# Minibinder mutations against Rab-like protein 5

The target is Rab-like protein 5 from Hymenoptera.

Target sequence: MQPVKIVVIGPVGTGKTTIANFLADATDIASDYRPTQGVRILEFDTANVNVKNKHTKVDVELWDCSGDKKFEDCWPAIRQETQGVIFVYNQNSNDQIKMLERFHDYFVVQAKLESKSCVVFFFNSNEQSTDVPKRISNTFAKISQVNCNVEEGGNKLKTDFQAFLSTLTTRLQEKSEQEENNILRDNQTLLK

Starting binder sequence: SREILERILQALMGIIAEVANADLSSRQKRRFNRMIIYLTHFVFTFEELSRRERRKFFRDARALIRDLRPVLGRERAYRRFKARIREAQ

A model of the two together, with the target as the first chain:
Amino acid sequence: MQPVKIVVIGPVGTGKTTIANFLADATDIASDYRPTQGVRILEFDTANVNVKNKHTKVDVELWDCSGDKKFEDCWPAIRQETQGVIFVYNQNSNDQIKMLERFHDYFVVQAKLESKSCVVFFFNSNEQSTDVPKRISNTFAKISQVNCNVEEGGNKLKTDFQAFLSTLTTRLQEKSEQEENNILRDNQTLLK
Amino acid sequence: SREILERILQALMGIIAEVANADLSSRQKRRFNRMIIYLTHFVFTFEELSRRERRKFFRDARALIRDLRPVLGRERAYRRFKARIREAQ
Repeated sequence: MQPVKIVVIGPVGTGKTTIANFLADATDIASDYRPTQGVRILEFDTANVNVKNKHTKVDVELWDCSGDKKFEDCWPAIRQETQGVIFVYNQNSNDQIKMLERFHDYFVVQAKLESKSCVVFFFNSNEQSTDVPKRISNTFAKISQVNCNVEEGGNKLKTDFQAFLSTLTTRLQEKSEQEENNILRDNQTLLK
Repeated sequence: SREILERILQALMGIIAEVANADLSSRQKRRFNRMIIYLTHFVFTFEELSRRERRKFFRDARALIRDLRPVLGRERAYRRFKARIREAQ
């Protein structure tokens, strides 16, 4: 199975890199890690992903993408065949909300991704807060949002990612099966 | 120098646009874009790279130049990248 391409994007300084590092720590990523501005690609697998009641190992290609405008020239490469998007923010501020809407337009609307292929991670550095912001905007109304942090080795974060990955991979398998059925119908038509 | 590295980065970003417009399958574009992004990471961290890692960067950059030539050989950002890599070696 080809690796699932997932983009992580959010405003600068929102904990995005921290989230990506914790998710990738399930693999031996530290040997190639170089802190940087811009975009980095993390490759790892996630075991025990539930796909149609079967626990499957899923290979992930995670694109940790800077939200800084100076890297917008990379956006076409980032978007190319992206299958899932994780939005990250850490403040219910007008500036961050507008940036999330801009990311959504480019990476979701223009790419025609389904809302089920997206998730919002509110990175709450204060673990005692139970509040996930009630609403970002109507743009995100159908996109799931979770409160995440790196407490307890990031167990909740990894569980929430695994749930997202389960939904995403199940939907990708359904699309692949539909495409195979369409090809079979088209071939039967040609033989007549 | 840092000036040469910045020009290499600019050329790499320009190649992303040229790949997007090239007569390539979506899978081929994904593969090239992955290599281009990988190289940008080396440029951003170049001053911290070991001598071995710097040689790997130039080897991989030359491989990208070779692999893109059939489709981008006349494109502006591609030619700038090729020239900047030769200059930096």

Every structure here is computed, and every binding outcome is inferred from those models rather than measured.

## Ser26 to Tyr and Arg34 to Lys

With these mutations in the binder's second helix, predicted binding is weaker than for the starting sequence. One adds a bulky ring and the other keeps a positive charge on a slimmer side chain. Neither sequence docks reliably, so contacts cannot explain the loss.

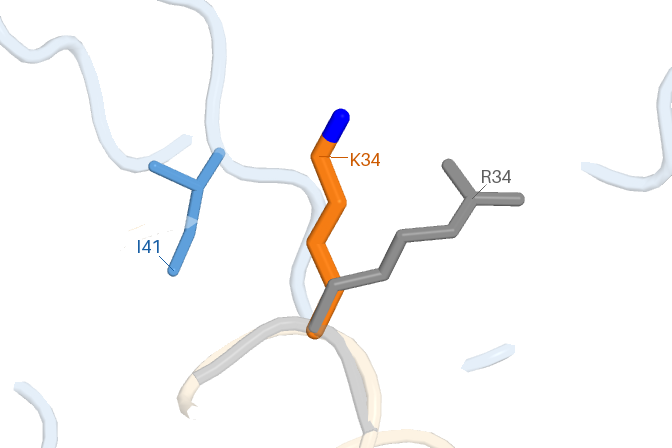
Arg34 to Lys near target Ile41, with the old binder laid onto the new pose, the old side chain gray, the new one orange and the target blue. These views use one predicted model apiece and draw its polar contacts as dashes; the text follows the consensus of the predictions, so the two can differ.

## Ser26 to His and Arg30 to Lys

Predicted affinity falls with this pair. The second helix gains an imidazole and trades a guanidinium group for an amine with fewer hydrogen-bond donors, but its placement on the target stays uncertain.

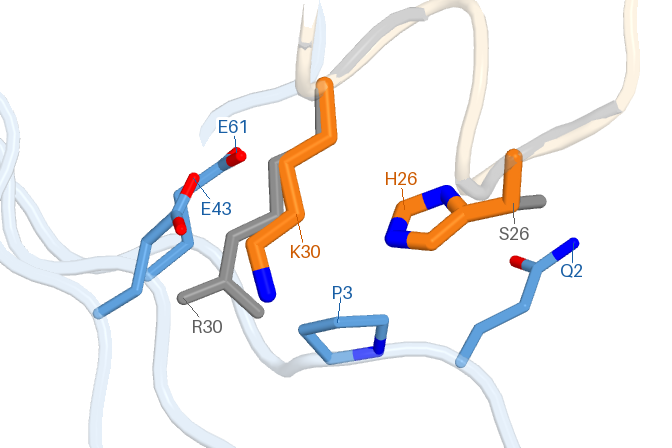
Arg30 to Lys and Ser26 to His near target Gln2, Pro3, Glu43 and Glu61, with the old binder laid onto the new pose.

## Met13 to Asn and Glu53 to Trp

This mutant is predicted to bind worse. A hydrophobic side chain in the first helix becomes short and polar, while an acid in the third becomes a large aromatic. No dependable pose shows which matters.

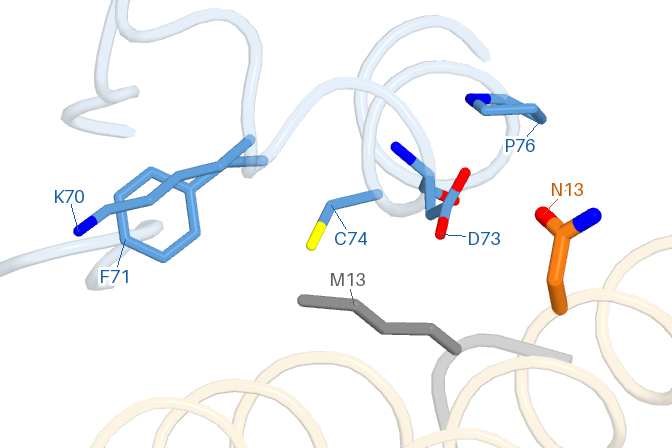
Met13 to Asn near target Phe71, Asp73 and Cys74.

## His41 to Arg and Glu53 to Val

Together these weaken predicted binding. Both make the binder more positive, and valine is a poorer helix former than glutamate, but the docking is too uncertain to establish a cause.

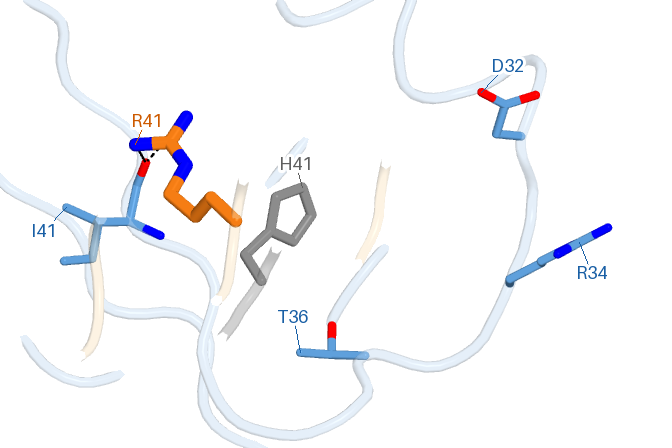
His41 to Arg near target Asp32, Arg34, Thr36 and Ile41.

## Arg30 to Leu and Arg34 to Asp

Replacing both arginines lowers predicted affinity. Two positive charges a turn apart on the second helix give way to a hydrophobe and an acid. Charge may matter here, although no reliable contacts confirm it.

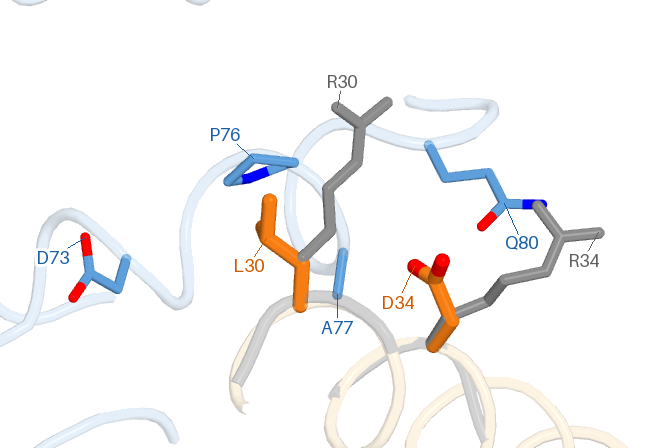
Arg30 to Leu and Arg34 to Asp near target Asp73, Pro76, Ala77 and Gln80, with the old binder laid onto the new pose.

## Ile16 to Phe and Arg34 to Pro

Predicted binding is weaker, and the pose remains unresolved. Phenylalanine adds bulk to the first helix, while proline removes a charge and could kink the second.

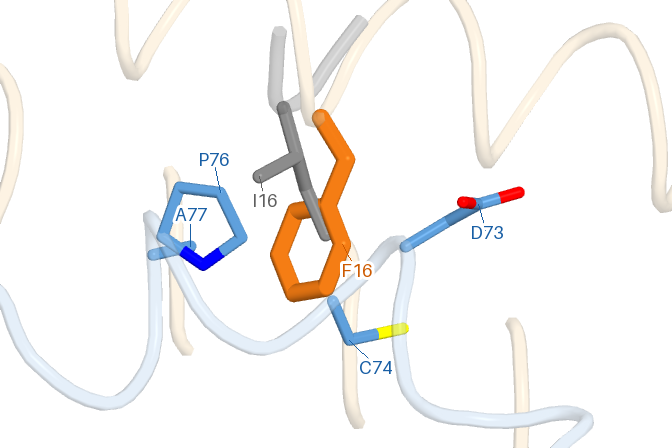
Ile16 to Phe near target Asp73, Cys74, Pro76 and Ala77.

## Asn33 to Tyr and Arg34 to Trp

The mutant with these adjacent aromatics is predicted to bind worse. They offer more surface to bury than the polar residues they replace, yet the binder still finds no convincing position.

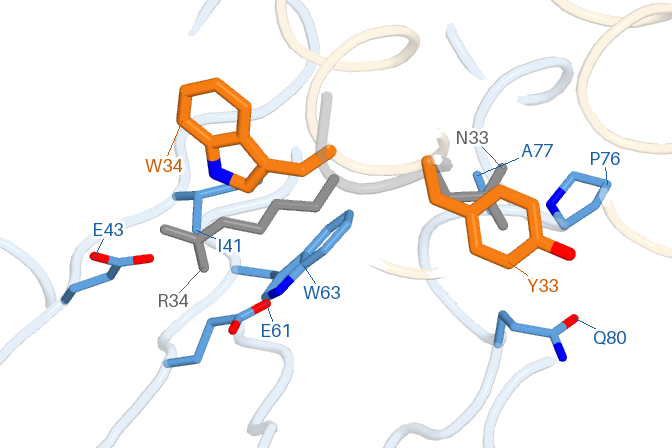
Arg34 to Trp and Asn33 to Tyr near target Glu43, Glu61, Trp63 and Ala77.

## Arg30 to Met and Arg34 to Phe

Predicted affinity drops when both arginines become hydrophobic. There are no trustworthy contacts to compare, but this second loss on removing both charges suggests that at least one is useful.

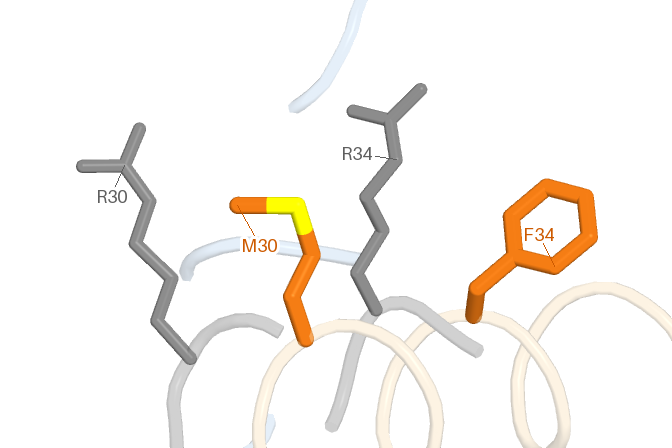
Arg30 to Met and Arg34 to Phe, with the old binder laid onto the new pose and no target residue close enough to draw.

## Asn33 to Leu and Phe44 to Met

These mutations give weaker predicted binding. The second helix swaps an amide for a hydrophobe and a ring for a flexible chain, with no settled pose to explain the result. The starting sequence remains the parent sequence.

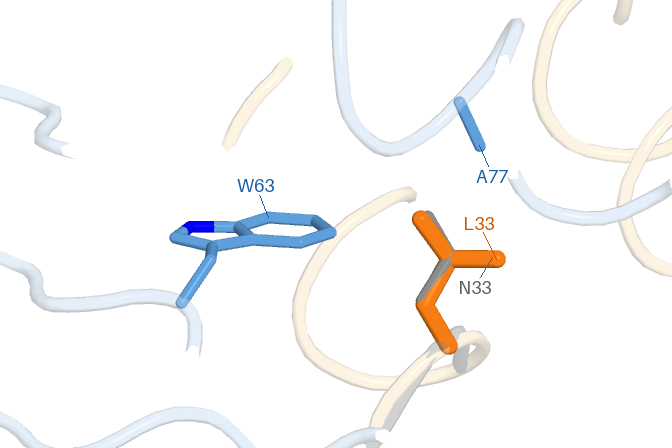
Asn33 to Leu near target Trp63 and Ala77, with the old binder laid onto the new pose.

## Arg34 to Lys and Glu48 to Gln

Predicted affinity rises, and this mutant becomes the parent sequence. The binder now has a defined pose, in which its Lys34 lies against target Ile41, Glu61 and Trp63 and forms salt bridges with Glu43 and Glu61. Lysine suits this mixed patch, with methylenes for the hydrophobic residues and an amine for the acids.

Binder Gln48 makes no lasting target contact, though losing a negative charge could help indirectly. The lysine cannot take sole credit, since the same mutation paired with Ser26 to Tyr weakens predicted binding.

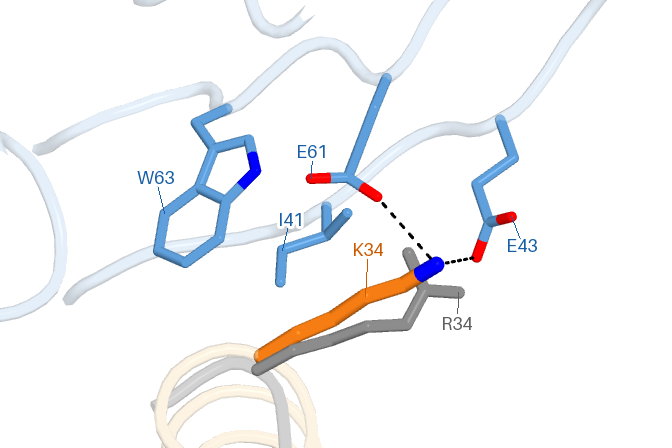
Arg34 to Lys near target Ile41, Glu43, Glu61 and Trp63.

## Ser26 to Gln and Arg27 to Pro

Predicted binding is essentially unchanged, so neither mutation is kept. At the start of the second helix, Ser26 hydrogen-bonds to target Gln80 and Glu81. Glutamine keeps the bond to Gln80 and still rests against Glu81. Binder Arg27 hydrogen-bonds to target Gln2, whereas proline only grazes Glu81. The lost hydrogen bonds appear dispensable, or their loss is offset.

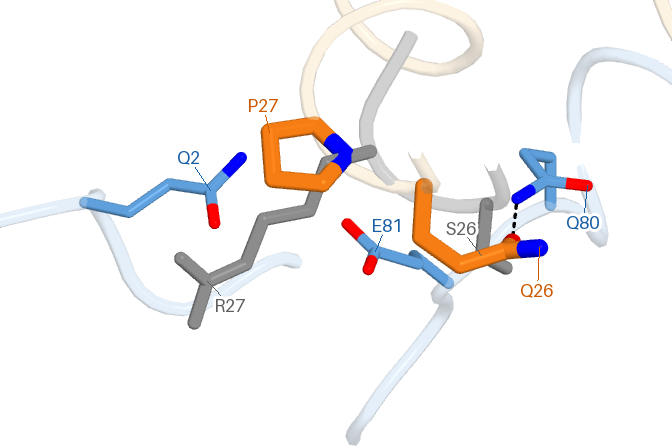
Ser26 to Gln and Arg27 to Pro near target Gln2, Gln80 and Glu81.

## Phe44 to Val

This single mutation makes predicted binding much stronger and is carried forward. Binder Phe44, late in the second helix, contacts target Phe71. Valine keeps that contact and also meets target Gln37, while binder Glu6 gains a salt bridge to target Lys70. A smaller side chain reaching more of the target suggests that the ring keeps the binder from seating closely.

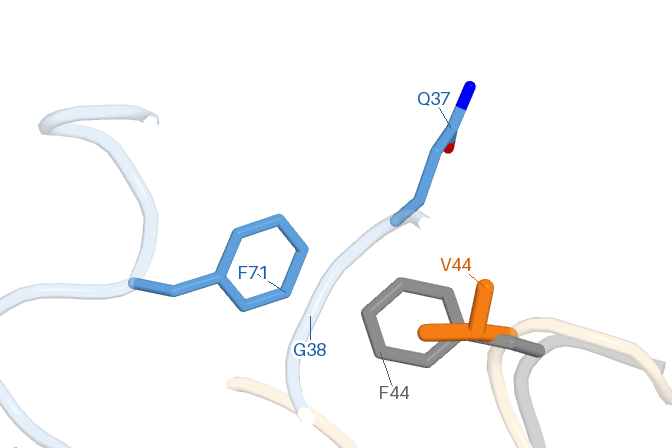
Phe44 to Val near target Gln37, Gly38 and Phe71.

## Ser26 to Pro and Thr40 to Val

The mutant is predicted to bind better, and both mutations join the parent sequence. Proline gives up serine's hydrogen bonds to target Gln80 and Glu81 and leans against Glu81 instead. Its rigid backbone is often well tolerated at the start of a helix.

Binder Thr40 has no persistent partner on the target, but valine packs against target Cys74. Exchanging a hydroxyl for a methyl plausibly suits this nonpolar spot, although the two mutations are not tested separately.

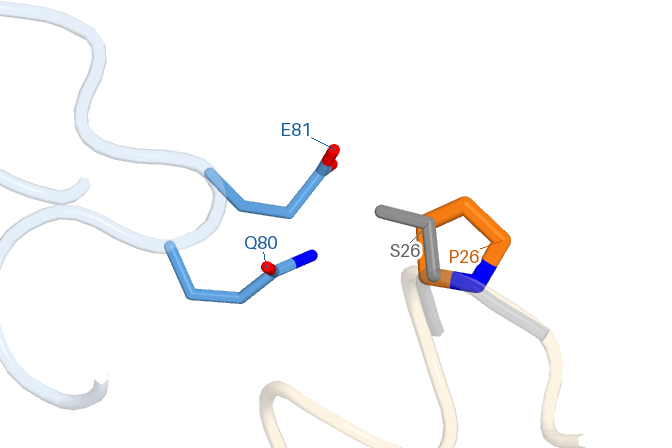
Ser26 to Pro near target Gln80 and Glu81.

## His41 to Met

Predicted affinity falls sharply with methionine, so histidine stays. Binder His41 lies against target Arg40, while methionine contacts target Val39 instead. The flat, polar imidazole probably fits beside Arg40 in a way that a flexible hydrophobic chain cannot reproduce.

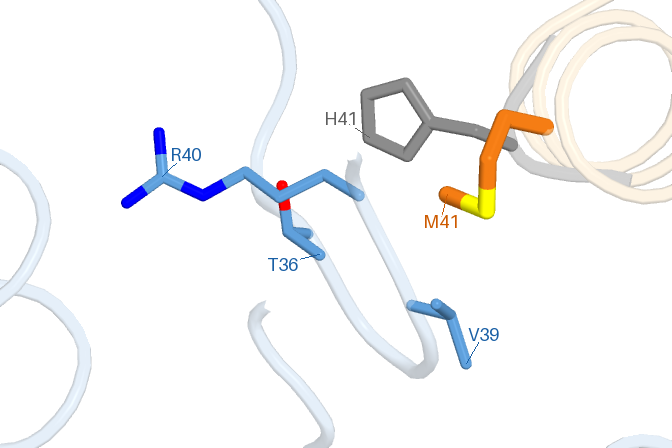
His41 to Met near target Thr36, Val39 and Arg40.

## Asn33 to Gly and Lys34 to Gln

This mutant is predicted to bind far worse and is dropped, as is any confidence in its pose. In the parent sequence, Asn33 contacts target Ala77 and Lys34 pairs with target Glu43 and Glu61. Glutamine cannot make those salt bridges, and glycine removes a side chain and may loosen the helix. Either or both could account for the loss.

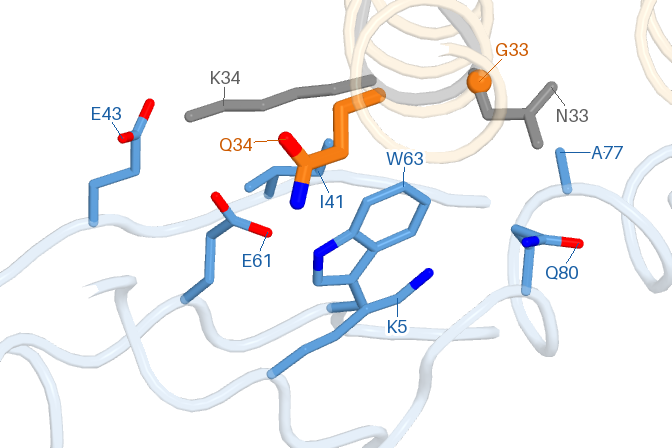
Lys34 to Gln and Asn33 to Gly near target Glu43, Glu61, Trp63 and Ala77, with the mutant laid onto the earlier design's pose.

## Tyr38 to Met and Phe46 to Tyr

Predicted affinity holds about level, and the parent sequence is retained. Binder Tyr38 sits against target Ile41 and hydrogen-bonds to Glu43, whereas methionine only brushes Ile41. Binder position 46 has no sustained target contact with either ring. The Tyr38 contacts therefore seem to contribute little, unless Tyr46 compensates indirectly.

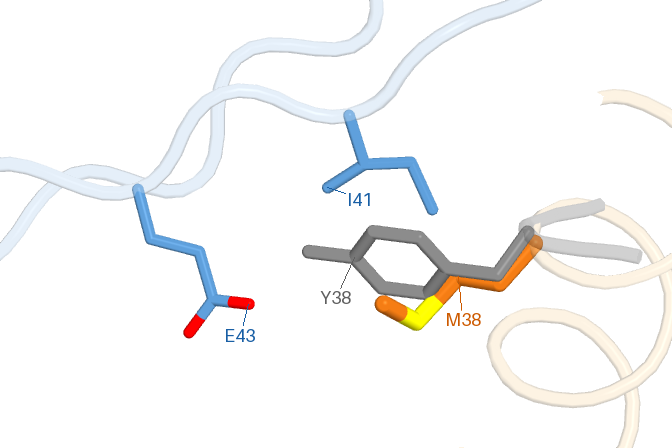
Tyr38 to Met near target Ile41 and Glu43.

## The resulting design

The best design carries Ser26 to Pro, Arg34 to Lys, Thr40 to Val, Phe44 to Val and Glu48 to Gln. It is predicted to bind far better than the starting sequence, with a confidently modelled interface.

Final binder sequence: SREILERILQALMGIIAEVANADLSPRQKRRFNKMIIYLVHFVVTFEQLSRRERRKFFRDARALIRDLRPVLGRERAYRRFKARIREAQ

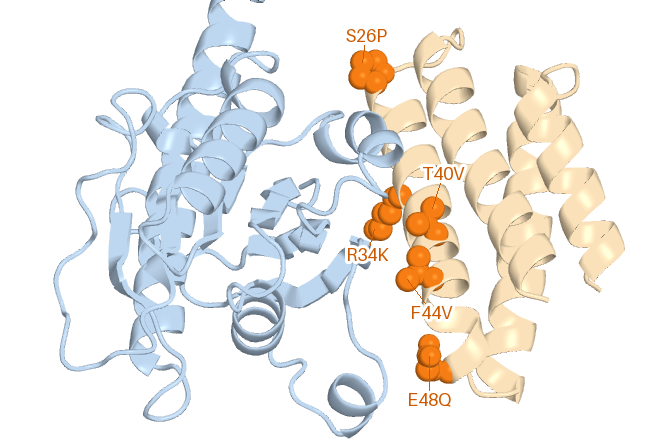
The whole final complex, with the target pale blue, the binder pale orange and side chains that differ from the start as orange spheres.

## What the target wants from a binder

The predictions favor an interface carried by the binder's second helix, with a hydrophobic centre beside positive charges. Binder Ile37 contacts target Val39, Ile41, Trp63, Cys74 and Ala77. Compact valines at binder positions 40 and 44 meet target Cys74 and Phe71, respectively, and Val44 is the only gain traced to a single mutation. From the first helix, Met13 and Ile16 extend this packing around target Cys74.

The models also favor lysine at binder position 34, facing target Glu43 and Glu61, with binder Arg30 adding a salt bridge to Glu61. Histidine is preferred at binder position 41, beside target Arg40. Binder Asn33 is worth keeping against target Ala77, though it is never mutated alone. Binder positions 26, 27 and 38 look more tolerant, but both mutants with an aromatic ring at 26 lose predicted affinity.

On the binder, the predictions argue against phenylalanine at 44 and methionine at 41. On the less direct evidence of paired mutations, they also discourage glycine at 33 and removing the positive charge at 30 or 34.